User: A tryptophan closes a short strand on this target, and an aspartate follows it. What can a small helical binder offer such a site? The target is PilL, a type IV pilus biogenesis protein from Enterobacterales, shown perhaps as a single domain.
Target sequence: MPKTPIQTEKNWRAQKGSTLKETLYLWVEQEKCLPDKKRTWSLIWDTDTNYRIDAPLSFSGTFRDALNGIFRLYAKATVPLFAGINTTQCLLKVDDQERHS
Starting minibinder, 81 residues: SEAERIERELLDAFRRGDERRDYRLAVKYAGPKKAEELRGSAEELRRQAASGDPAARREAERLFRWIFRLFVNRYLDRQAQ

In silico complex, binder last:
Amino acid sequence: MPKTPIQTEKNWRAQKGSTLKETLYLWVEQEKCLPDKKRTWSLIWDTDTNYRIDAPLSFSGTFRDALNGIFRLYAKATVPLFAGINTTQCLLKVDDQERHS
Amino acid sequence: SEAERIERELLDAFRRGDERRDYRLAVKYAGPKKAEELRGSAEELRRQAASGDPAARREAERLFRWIFRLFVNRYLDRQAQ
Repeated sequence: MPKTPIQTEKNWRAQKGSTLKETLYLWVEQEKCLPDKKRTWSLIWDTDTNYRIDAPLSFSGTFRDALNGIFRLYAKATVPLFAGINTTQCLLKVDDQERHS
Repeated sequence: SEAERIERELLDAFRRGDERRDYRLAVKYAGPKKAEELRGSAEELRRQAASGDPAARREAERLFRWIFRLFVNRYLDRQAQ
């Protein structure tokens, strides 16, 4: 039976002048995954594309809520970016490959 | 490329089933803290791959490629500093 990680509600901020990659590195550092084992999330940045944060951004909610919010901002970008999540291995992967099965 | 070389090295160790080498490479590329955090995951994925179910093996190998890419990313980011 898979165990679902405990998710907490927080304020998630992206600073003007940073990038999406830098922002996500900071977010994964503050979010524990499988807290009873004290694992943290790991970010895999698998794209040559990185977007600048042009204005301060703030999201309220869970880690998943914040990811959904920030990636929605790039839905119409020239190179759309996608986030893949594996909760069992605590991995977040960002790439620019289409999600089809 | 350096990323491709490292990925082949990691994949080769995995395919040979050389767990001691796998761990040494994990420490080399991801550092000792992250290597230890991932050791349990790697063990579970190996069990899944050995289960005899082809779909489970394909999924385990897909997730191992994520872990290898994590190792490459961490190593190359450190080298660029």

Model: That tryptophan is Trp45, at the end of the target strand Ser42 to Trp45. Around it the target offers basic Lys21, Arg39 and Lys93, acidic Glu29 and Asp46, and nonpolar Ile44 and Leu91. The binder answers mainly with helix 5, while helices 3 and 4 supply contacts near the target's Lys38–Trp41 loop. Its Asn73 hydrogen-bonds to the backbone of Trp45. Structures and outcomes alike are computed by a model, not measured, so whether any of these designs really binds is unknown.

User: Start with helix 5 of the binder. What does the double mutation Leu63Phe/Leu70Trp do?

Model: Leu63 packs against the target's Asn86, and Leu70 against Ser42 and Ile44. With both rings in place, the design is less likely to bind, by the model, so the start remains the current lead. The model gives no reliable pose for either new side chain. Two large aromatics may simply be too bulky here, though the pair can't say which one matters.

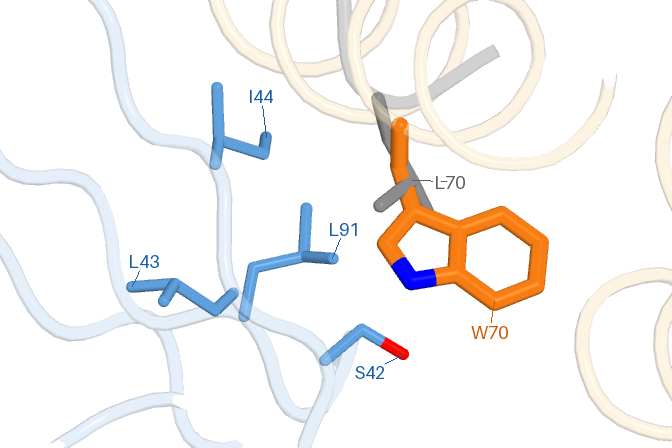
Close-up of Leu70Trp, with the old side chain gray, the new one orange, and the target's Ser42, Leu43, Ile44 and Leu91 blue. Each close-up shows one of several predicted models, with close polar atoms joined by dashes; the text follows the consensus of the predictions, so the two can differ.

User: Next, Glu37Gly on helix 3 with Ser41Arg on helix 4?

Model: Glu37 makes only slight contact with the target's Arg39, while Ser41 hydrogen-bonds to that same arginine. The double mutant is a poorer predicted binder and is set aside. Its contacts can't be read with confidence. One likely problem is charge: Ser41Arg brings a second positive group towards Arg39, while Glu37Gly removes a negative one.

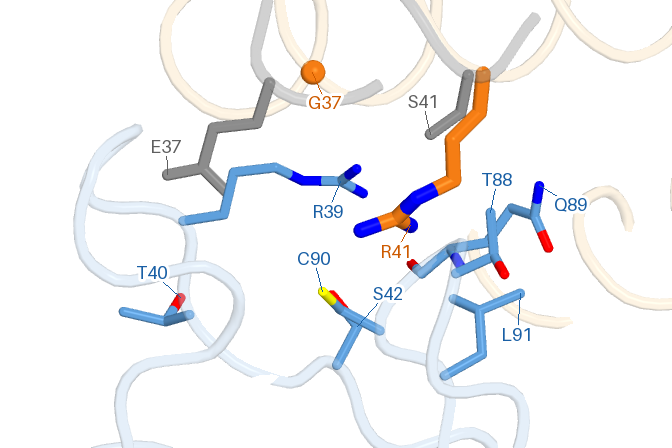
Glu37Gly and Ser41Arg laid onto the earlier design's pose, near the target's Arg39, Thr40, Ser42, Thr88, Gln89, Cys90 and Leu91.

User: Then reverse the charge. What about Ser41Glu/Leu45Glu, both on helix 4?

Model: Ser41 still has its hydrogen bond to the target's Arg39, and Leu45 packs on Gln89. The predicted effect is negative, and the current lead stands. Neither glutamate is placed dependably. An acid at 41 should suit Arg39 on charge alone, so the trouble may lie in replacing nonpolar Leu45 with a second acid, but this round doesn't separate the two.

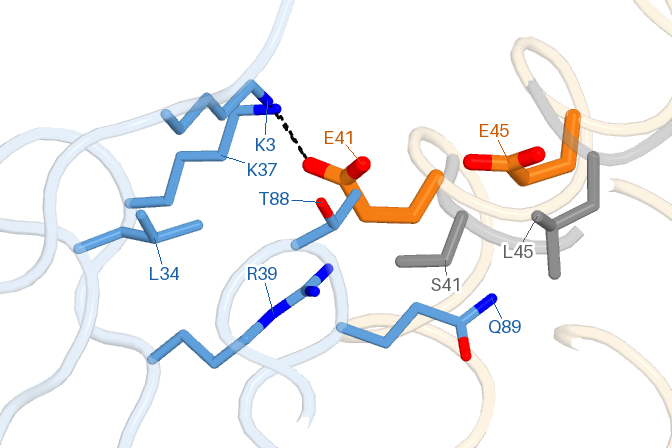
Ser41Glu and Leu45Glu near the target's Lys3, Leu34, Lys37, Arg39, Thr88 and Gln89.

User: How about a gentler pair, Leu45Asn with Leu63Val?

Model: Leu45 touches the target's Gln89, and Leu63 touches Asn86. The model sees practically no difference, and the current lead is kept. Asn45 retains only a faint contact with Gln89, while Val63 now packs on Gln89 instead of Asn86. Elsewhere, binder Asn73 gains packing on Ile44, and Arg69 loses its packing on Ile44 and Asp46. These gains and losses may roughly cancel.

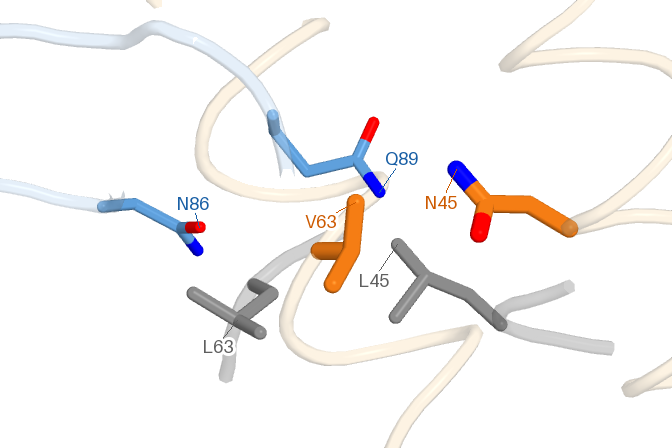
Leu45Asn and Leu63Val near the target's Asn86 and Gln89.

User: Towards the end of helix 5 there is an acid. What does Asp77Tyr do?

Model: Asp77 forms a salt bridge with the target's Lys21 and a hydrogen bond to Tyr25. Replacing it is predicted to be harmful, and the mutation is dropped. No trustworthy contacts emerge for Tyr77. Since this is the only change, the loss points to position 77 itself, and the likely reason is that tyrosine has no negative charge to pair with Lys21.

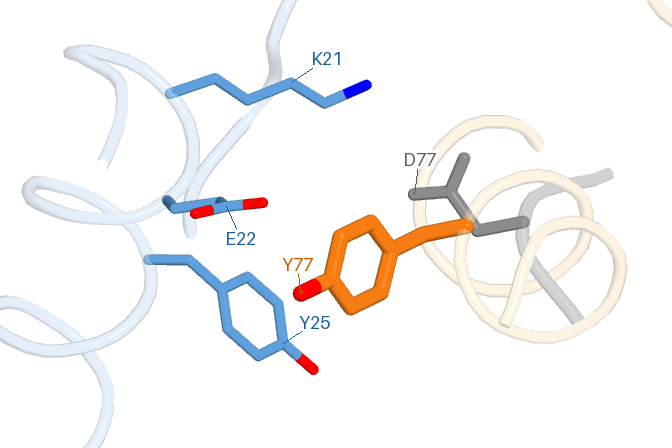
Asp77Tyr beside the target's Lys21, Glu22 and Tyr25.

User: And Lys33Arg on helix 3, which keeps the charge?

Model: Lys33 has no lasting contact with the target. The mutation is predicted to be harmless, with no real change either way, so the current lead stays as it is. Arg33 finds no lasting contact either, which fits a swap between two positive side chains away from the interface.

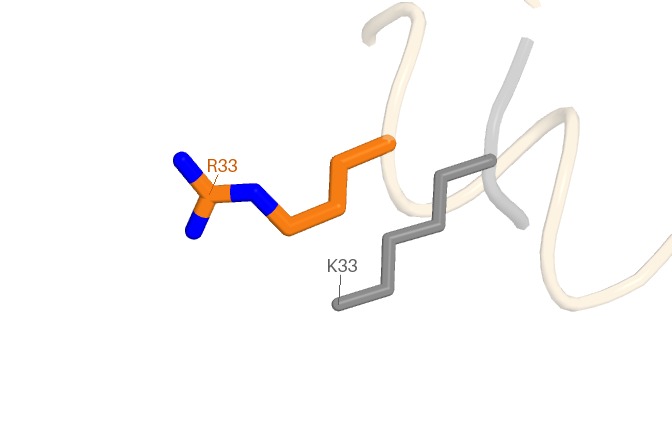
Lys33Arg on the binder, with no target residue close enough to be drawn.

User: What happens with Leu45Ile and Asn73Phe together?

Model: Leu45 packs on the target's Gln89, and Asn73 holds the backbone of Trp45 through a hydrogen bond. The modelled interaction gets weaker, and the pair is not kept. The new contacts remain uncertain. Phenylalanine's side chain can't hydrogen-bond as asparagine's does, which may be the larger loss, but Leu45Ile can't be cleared.

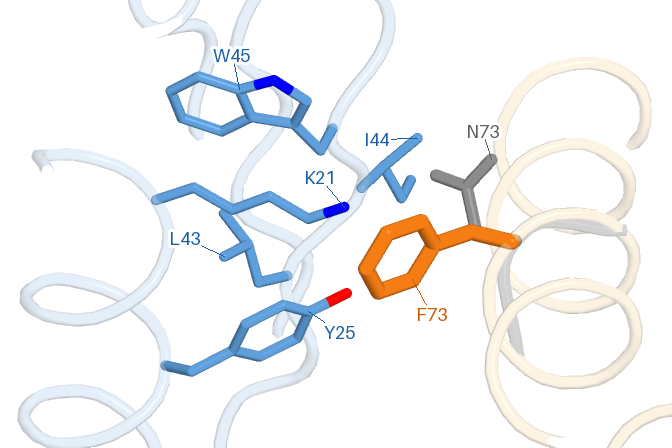
Asn73Phe laid onto the earlier design's pose, near the target's Lys21, Tyr25, Leu43, Ile44 and Trp45.

User: Back to position 63: Leu63Ile, this time with Phe71Met?

Model: Leu63 packs on the target's Asn86, while Phe71 has no steady contact there. This version is more likely to bind, by the model, and becomes the current lead. Ile63 touches both Asn86 and Gln89, and Met71 still makes no steady contact. The broader contact at 63 may help, but the share due to Phe71Met is unknown.

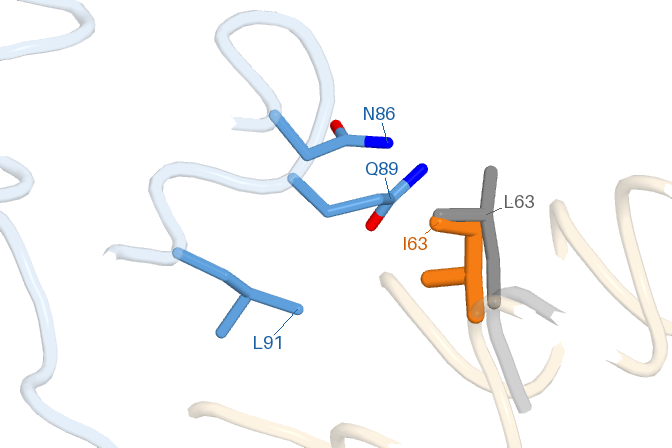
Leu63Ile near the target's Asn86, Gln89 and Leu91.

User: From that lead, what about Ser41Asp/Leu70Met?

Model: Ser41 now hydrogen-bonds to the target's Arg39 and Gln89, and Leu70 packs on Ser42 and Ile44. The pair is a better predicted binder and takes over as the current lead. Asp41 forms a salt bridge with Arg39 and packs on Gln89; Met70 keeps its old contacts and adds Leu91. Binder Lys33 and Lys34 gain hydrogen bonds around Thr40 and Trp41, while Leu45 and Ile63 lose packing on Gln89 and Asn86. Opposite charges at 41 and Arg39 are a plausible contributor, though Leu70Met may share the credit.

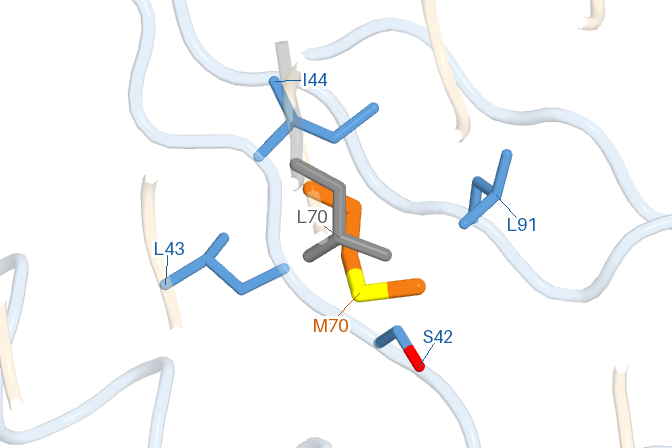
Leu70Met near the target's Ser42, Leu43, Ile44 and Leu91.

User: Now two polar positions on helix 5: Arg69Tyr with Asn73Gln?

Model: Arg69 packs on the target's Ile44 and forms a salt bridge with Asp46. Asn73 packs on Trp45 and hydrogen-bonds to its backbone. The predicted effect is negative, so both are rejected. Yet Tyr69 still reaches Ile44 and Asp46, and Gln73 keeps both contacts with Trp45. Other changes are mixed: binder Glu37 gains a hydrogen bond to Thr40, while Lys33 loses one, and Trp66 and Met70 each lose some packing. The contacts don't clearly explain the drop.

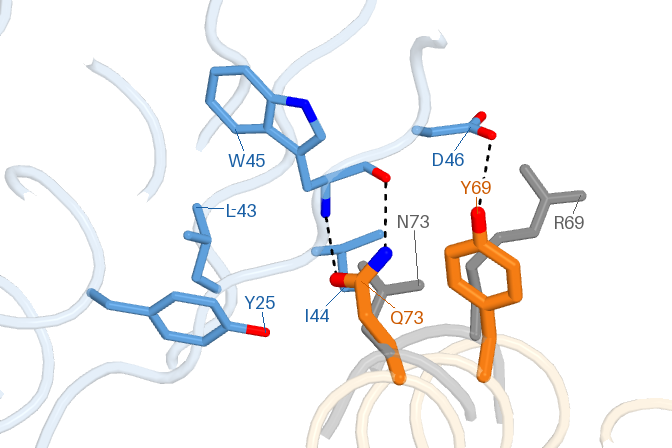
Arg69Tyr and Asn73Gln near the target's Tyr25, Leu43, Ile44, Trp45 and Asp46.

User: And Arg69Gln alone?

Model: Arg69 is still the residue that packs on the target's Ile44 and pairs with Asp46. Alone, this mutation is predicted to be helpful, and it enters the current lead. Gln69 keeps the packing on Ile44 and hydrogen-bonds to both Asp46 and Lys93. A neutral polar side chain can serve both charged neighbours, whereas arginine would repel Lys93; that is the probable advantage.

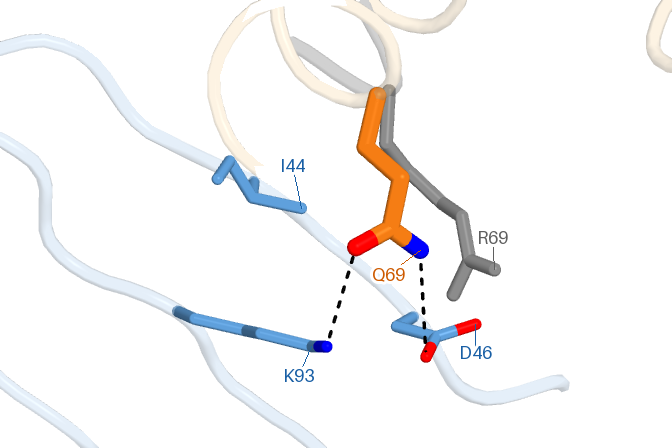
Arg69Gln near the target's Ile44, Asp46 and Lys93.

User: What about Lys33Arg again, now joined by Glu37Leu?

Model: In this lead Lys33 hydrogen-bonds to the target's Thr40, and Glu37 packs on Arg39. The double mutant is much less likely to bind, by the model, and is discarded. Its interface can't be resolved reliably. Losing the acid near Arg39 is a reasonable suspect, since Lys33Arg made no difference in its earlier test, but that was in a different lead.

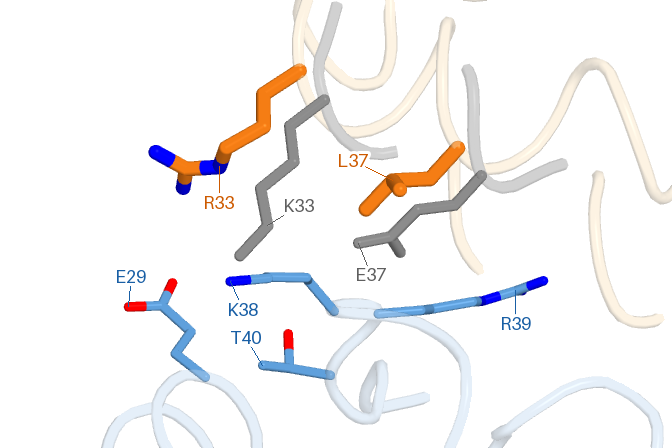
Lys33Arg and Glu37Leu near the target's Glu29, Lys38, Arg39 and Thr40.

User: Then a drastic one on helix 5: Ile63Thr/Trp66Asp?

Model: Ile63 packs on the target's Gln89. Trp66 covers much more: Ile44, Gly84, Ile85, Asn86, Leu91 and Lys93. Even so, the modelled interaction gets stronger, and the pair becomes the current lead. Thr63 keeps Gln89, while Asp66 packs on Ile44 and forms a salt bridge with Lys93. Gln69 gives up its bond to Lys93 but gains packing on Asp46, and Met70 loses Leu91. The new charge pair may repay the lost packing, though the two mutations are untested apart.

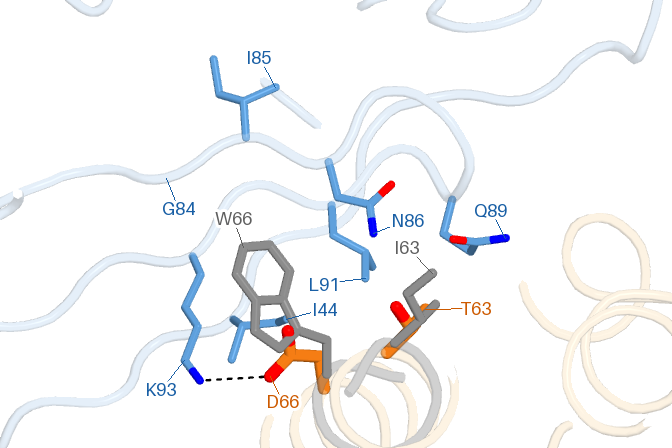
Ile63Thr and Trp66Asp near the target's Ile44, Gly84, Ile85, Asn86, Gln89, Leu91 and Lys93.

User: Next, Lys34His on helix 3 and Asp77Val on helix 5?

Model: Lys34 hydrogen-bonds to the target's Thr40 and Ser42 and to the backbone of Trp41. Asp77 pairs with Lys21 and both packs on and hydrogen-bonds to Tyr25. Together the changes are predicted to be very harmful, and neither is adopted. The resulting pose is too uncertain to interpret. Valine can't replace the charge facing Lys21, which probably contributes; the effect of histidine at 34 stays open.

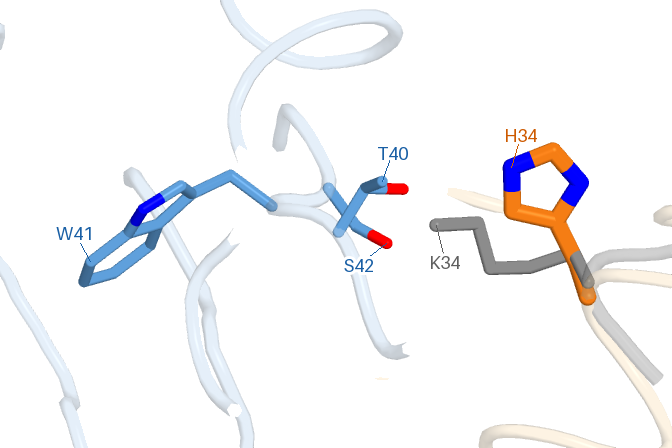
Lys34His laid onto the earlier design's pose, near the target's Thr40, Trp41 and Ser42.

User: Does Lys33Asn/Thr63Tyr fare any differently?

Model: Lys33 now only grazes the target's Thr40, and Thr63 packs on Gln89. The pair makes a poorer predicted binder, so the lead is unchanged. Asn33 has no stable contact. Tyr63 still packs on Gln89 and adds a hydrogen bond from its own backbone, and Met70 regains Leu91, but Glu37 loses its backbone hydrogen bond to Arg39. That last loss may matter, though its cause isn't isolated.

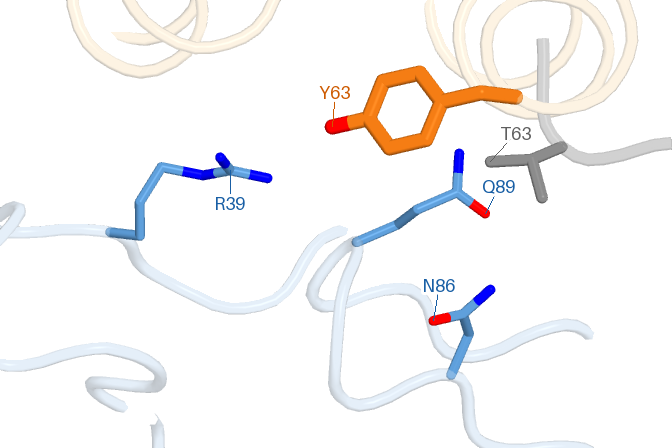
Thr63Tyr near the target's Arg39, Asn86 and Gln89.

User: What if the nonpolar residue at 70 becomes an acid, Met70Asp?

Model: Met70 packs on the target's Ser42 and Ile44. As a single change, this is predicted to be severely harmful, and Met70 stays. No dependable pose is found for Asp70. A charged side chain is a poor partner for nonpolar Ile44, which is the likely reason.

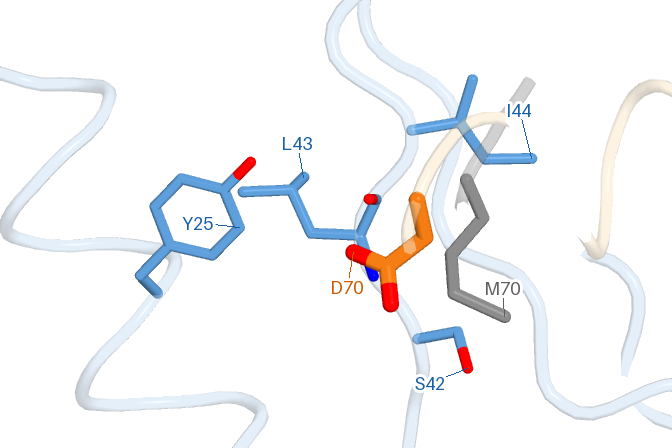
Met70Asp near the target's Tyr25, Ser42, Leu43 and Ile44.

User: And Gln69Glu with Asp77Phe?

Model: Gln69 packs on the target's Ile44 and Asp46 and hydrogen-bonds to Asp46; Asp77 has its usual links to Lys21 and Tyr25. The modelled interaction becomes far weaker, and the lead holds. Glu69 keeps the packing but sets a negative charge close to Asp46. Phe77 packs on Glu22 and Tyr25 without the salt bridge to Lys21. Repulsion at one site and a lost charge pair at the other could both contribute.

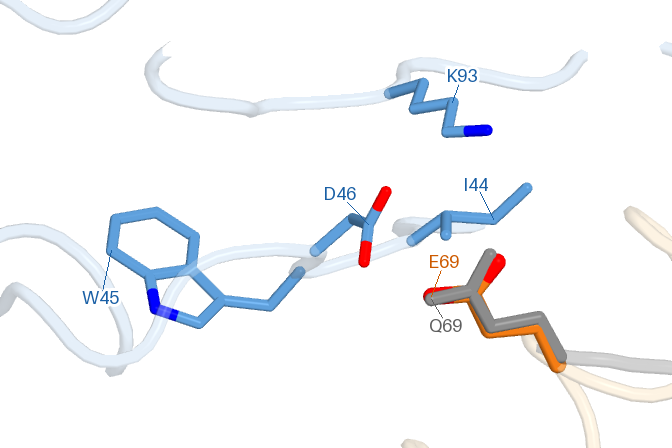
Gln69Glu near the target's Ile44, Trp45, Asp46 and Lys93.

User: What about the shorter acid, Gln69Asp, with Glu44Pro on helix 4?

Model: Gln69 has the same contacts with Ile44 and Asp46, and Glu44 has no steady contact with the target. The pair is a far poorer predicted binder and goes no further. The model can't place the new side chains with confidence. Proline tends to disrupt a helix, and Asp69 would again put like charge near Asp46, so either change could be to blame.

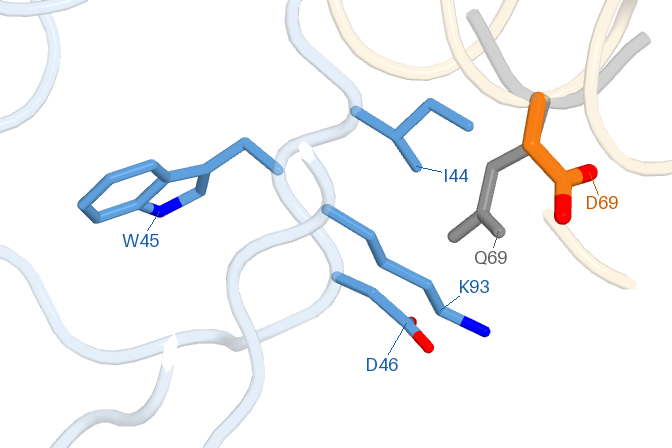
Gln69Asp near the target's Ile44, Trp45, Asp46 and Lys93.

User: Finally, Glu37Met by itself?

Model: Glu37 is now busy: it packs on the target's Arg39, bonds to it through its own backbone, and hydrogen-bonds to Thr40 and that residue's backbone. Losing it makes the design much less likely to bind, by the model, so glutamate stays. Met37's contacts are unclear, but methionine lacks the charge and the hydrogen-bonding ability of glutamate, a likely reason for the drop.

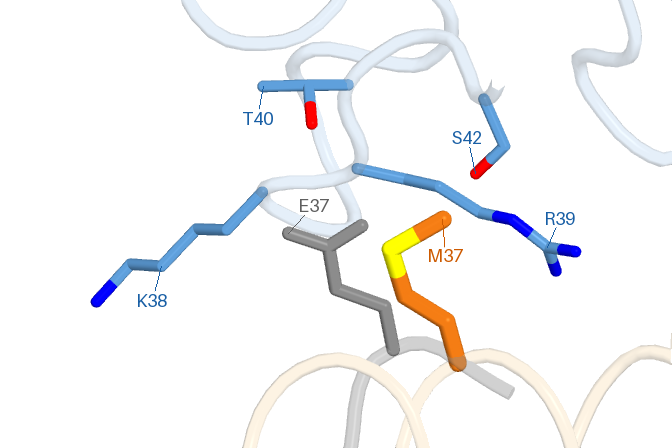
Glu37Met laid onto the earlier design's pose, near the target's Lys38, Arg39, Thr40 and Ser42.

User: Which design does that leave in front?

Model: The lead formed by Ile63Thr/Trp66Asp is the overall best, and it is predicted to be a far better binder than the start. Relative to the start it carries Ser41Asp, Leu63Thr, Trp66Asp, Arg69Gln, Leu70Met and Phe71Met.
Final design: SEAERIERELLDAFRRGDERRDYRLAVKYAGPKKAEELRGDAEELRRQAASGDPAARREAERTFRDIFQMMVNRYLDRQAQ

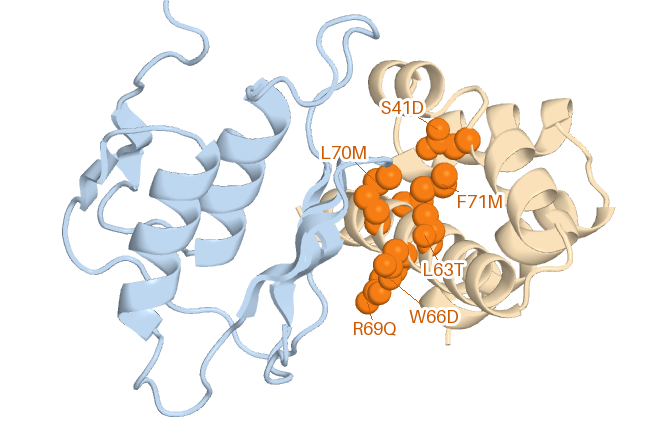
The whole final complex, with the target pale blue, the binder pale orange, and side chains that differ from the start as orange spheres.

User: So what does this target want from a binder?

Model: The predictions favor matched polar and charged contacts around a small nonpolar center. At binder position 77, keep aspartate for the target's Lys21 and Tyr25: tyrosine fails alone, and valine and phenylalanine fail in pairs. At 37, keep glutamate for Arg39 and Thr40; methionine alone is costly, and glycine and leucine also sit in losing pairs. Aspartate at 41 and 66 can pair with Arg39 and Lys93, though each arrived with another mutation.

At 69, neutral glutamine is the best supported choice beside Asp46, while acids there appear only in losing pairs. At 70, use a flexible nonpolar side chain such as methionine against Ile44, and avoid an acid. At 63, modest side chains do well, and the aromatic ones occur only in losing pairs. Asn73 and Lys34 are worth keeping for their hydrogen bonds to the backbones of Trp45 and Trp41, but their replacements were never tested alone. Arg74, which pairs with Glu29 in the final model, was never varied.

The broader lesson is that more buried surface isn't automatically better: here the model prefers a design that gives up a large tryptophan and gains a charge pair.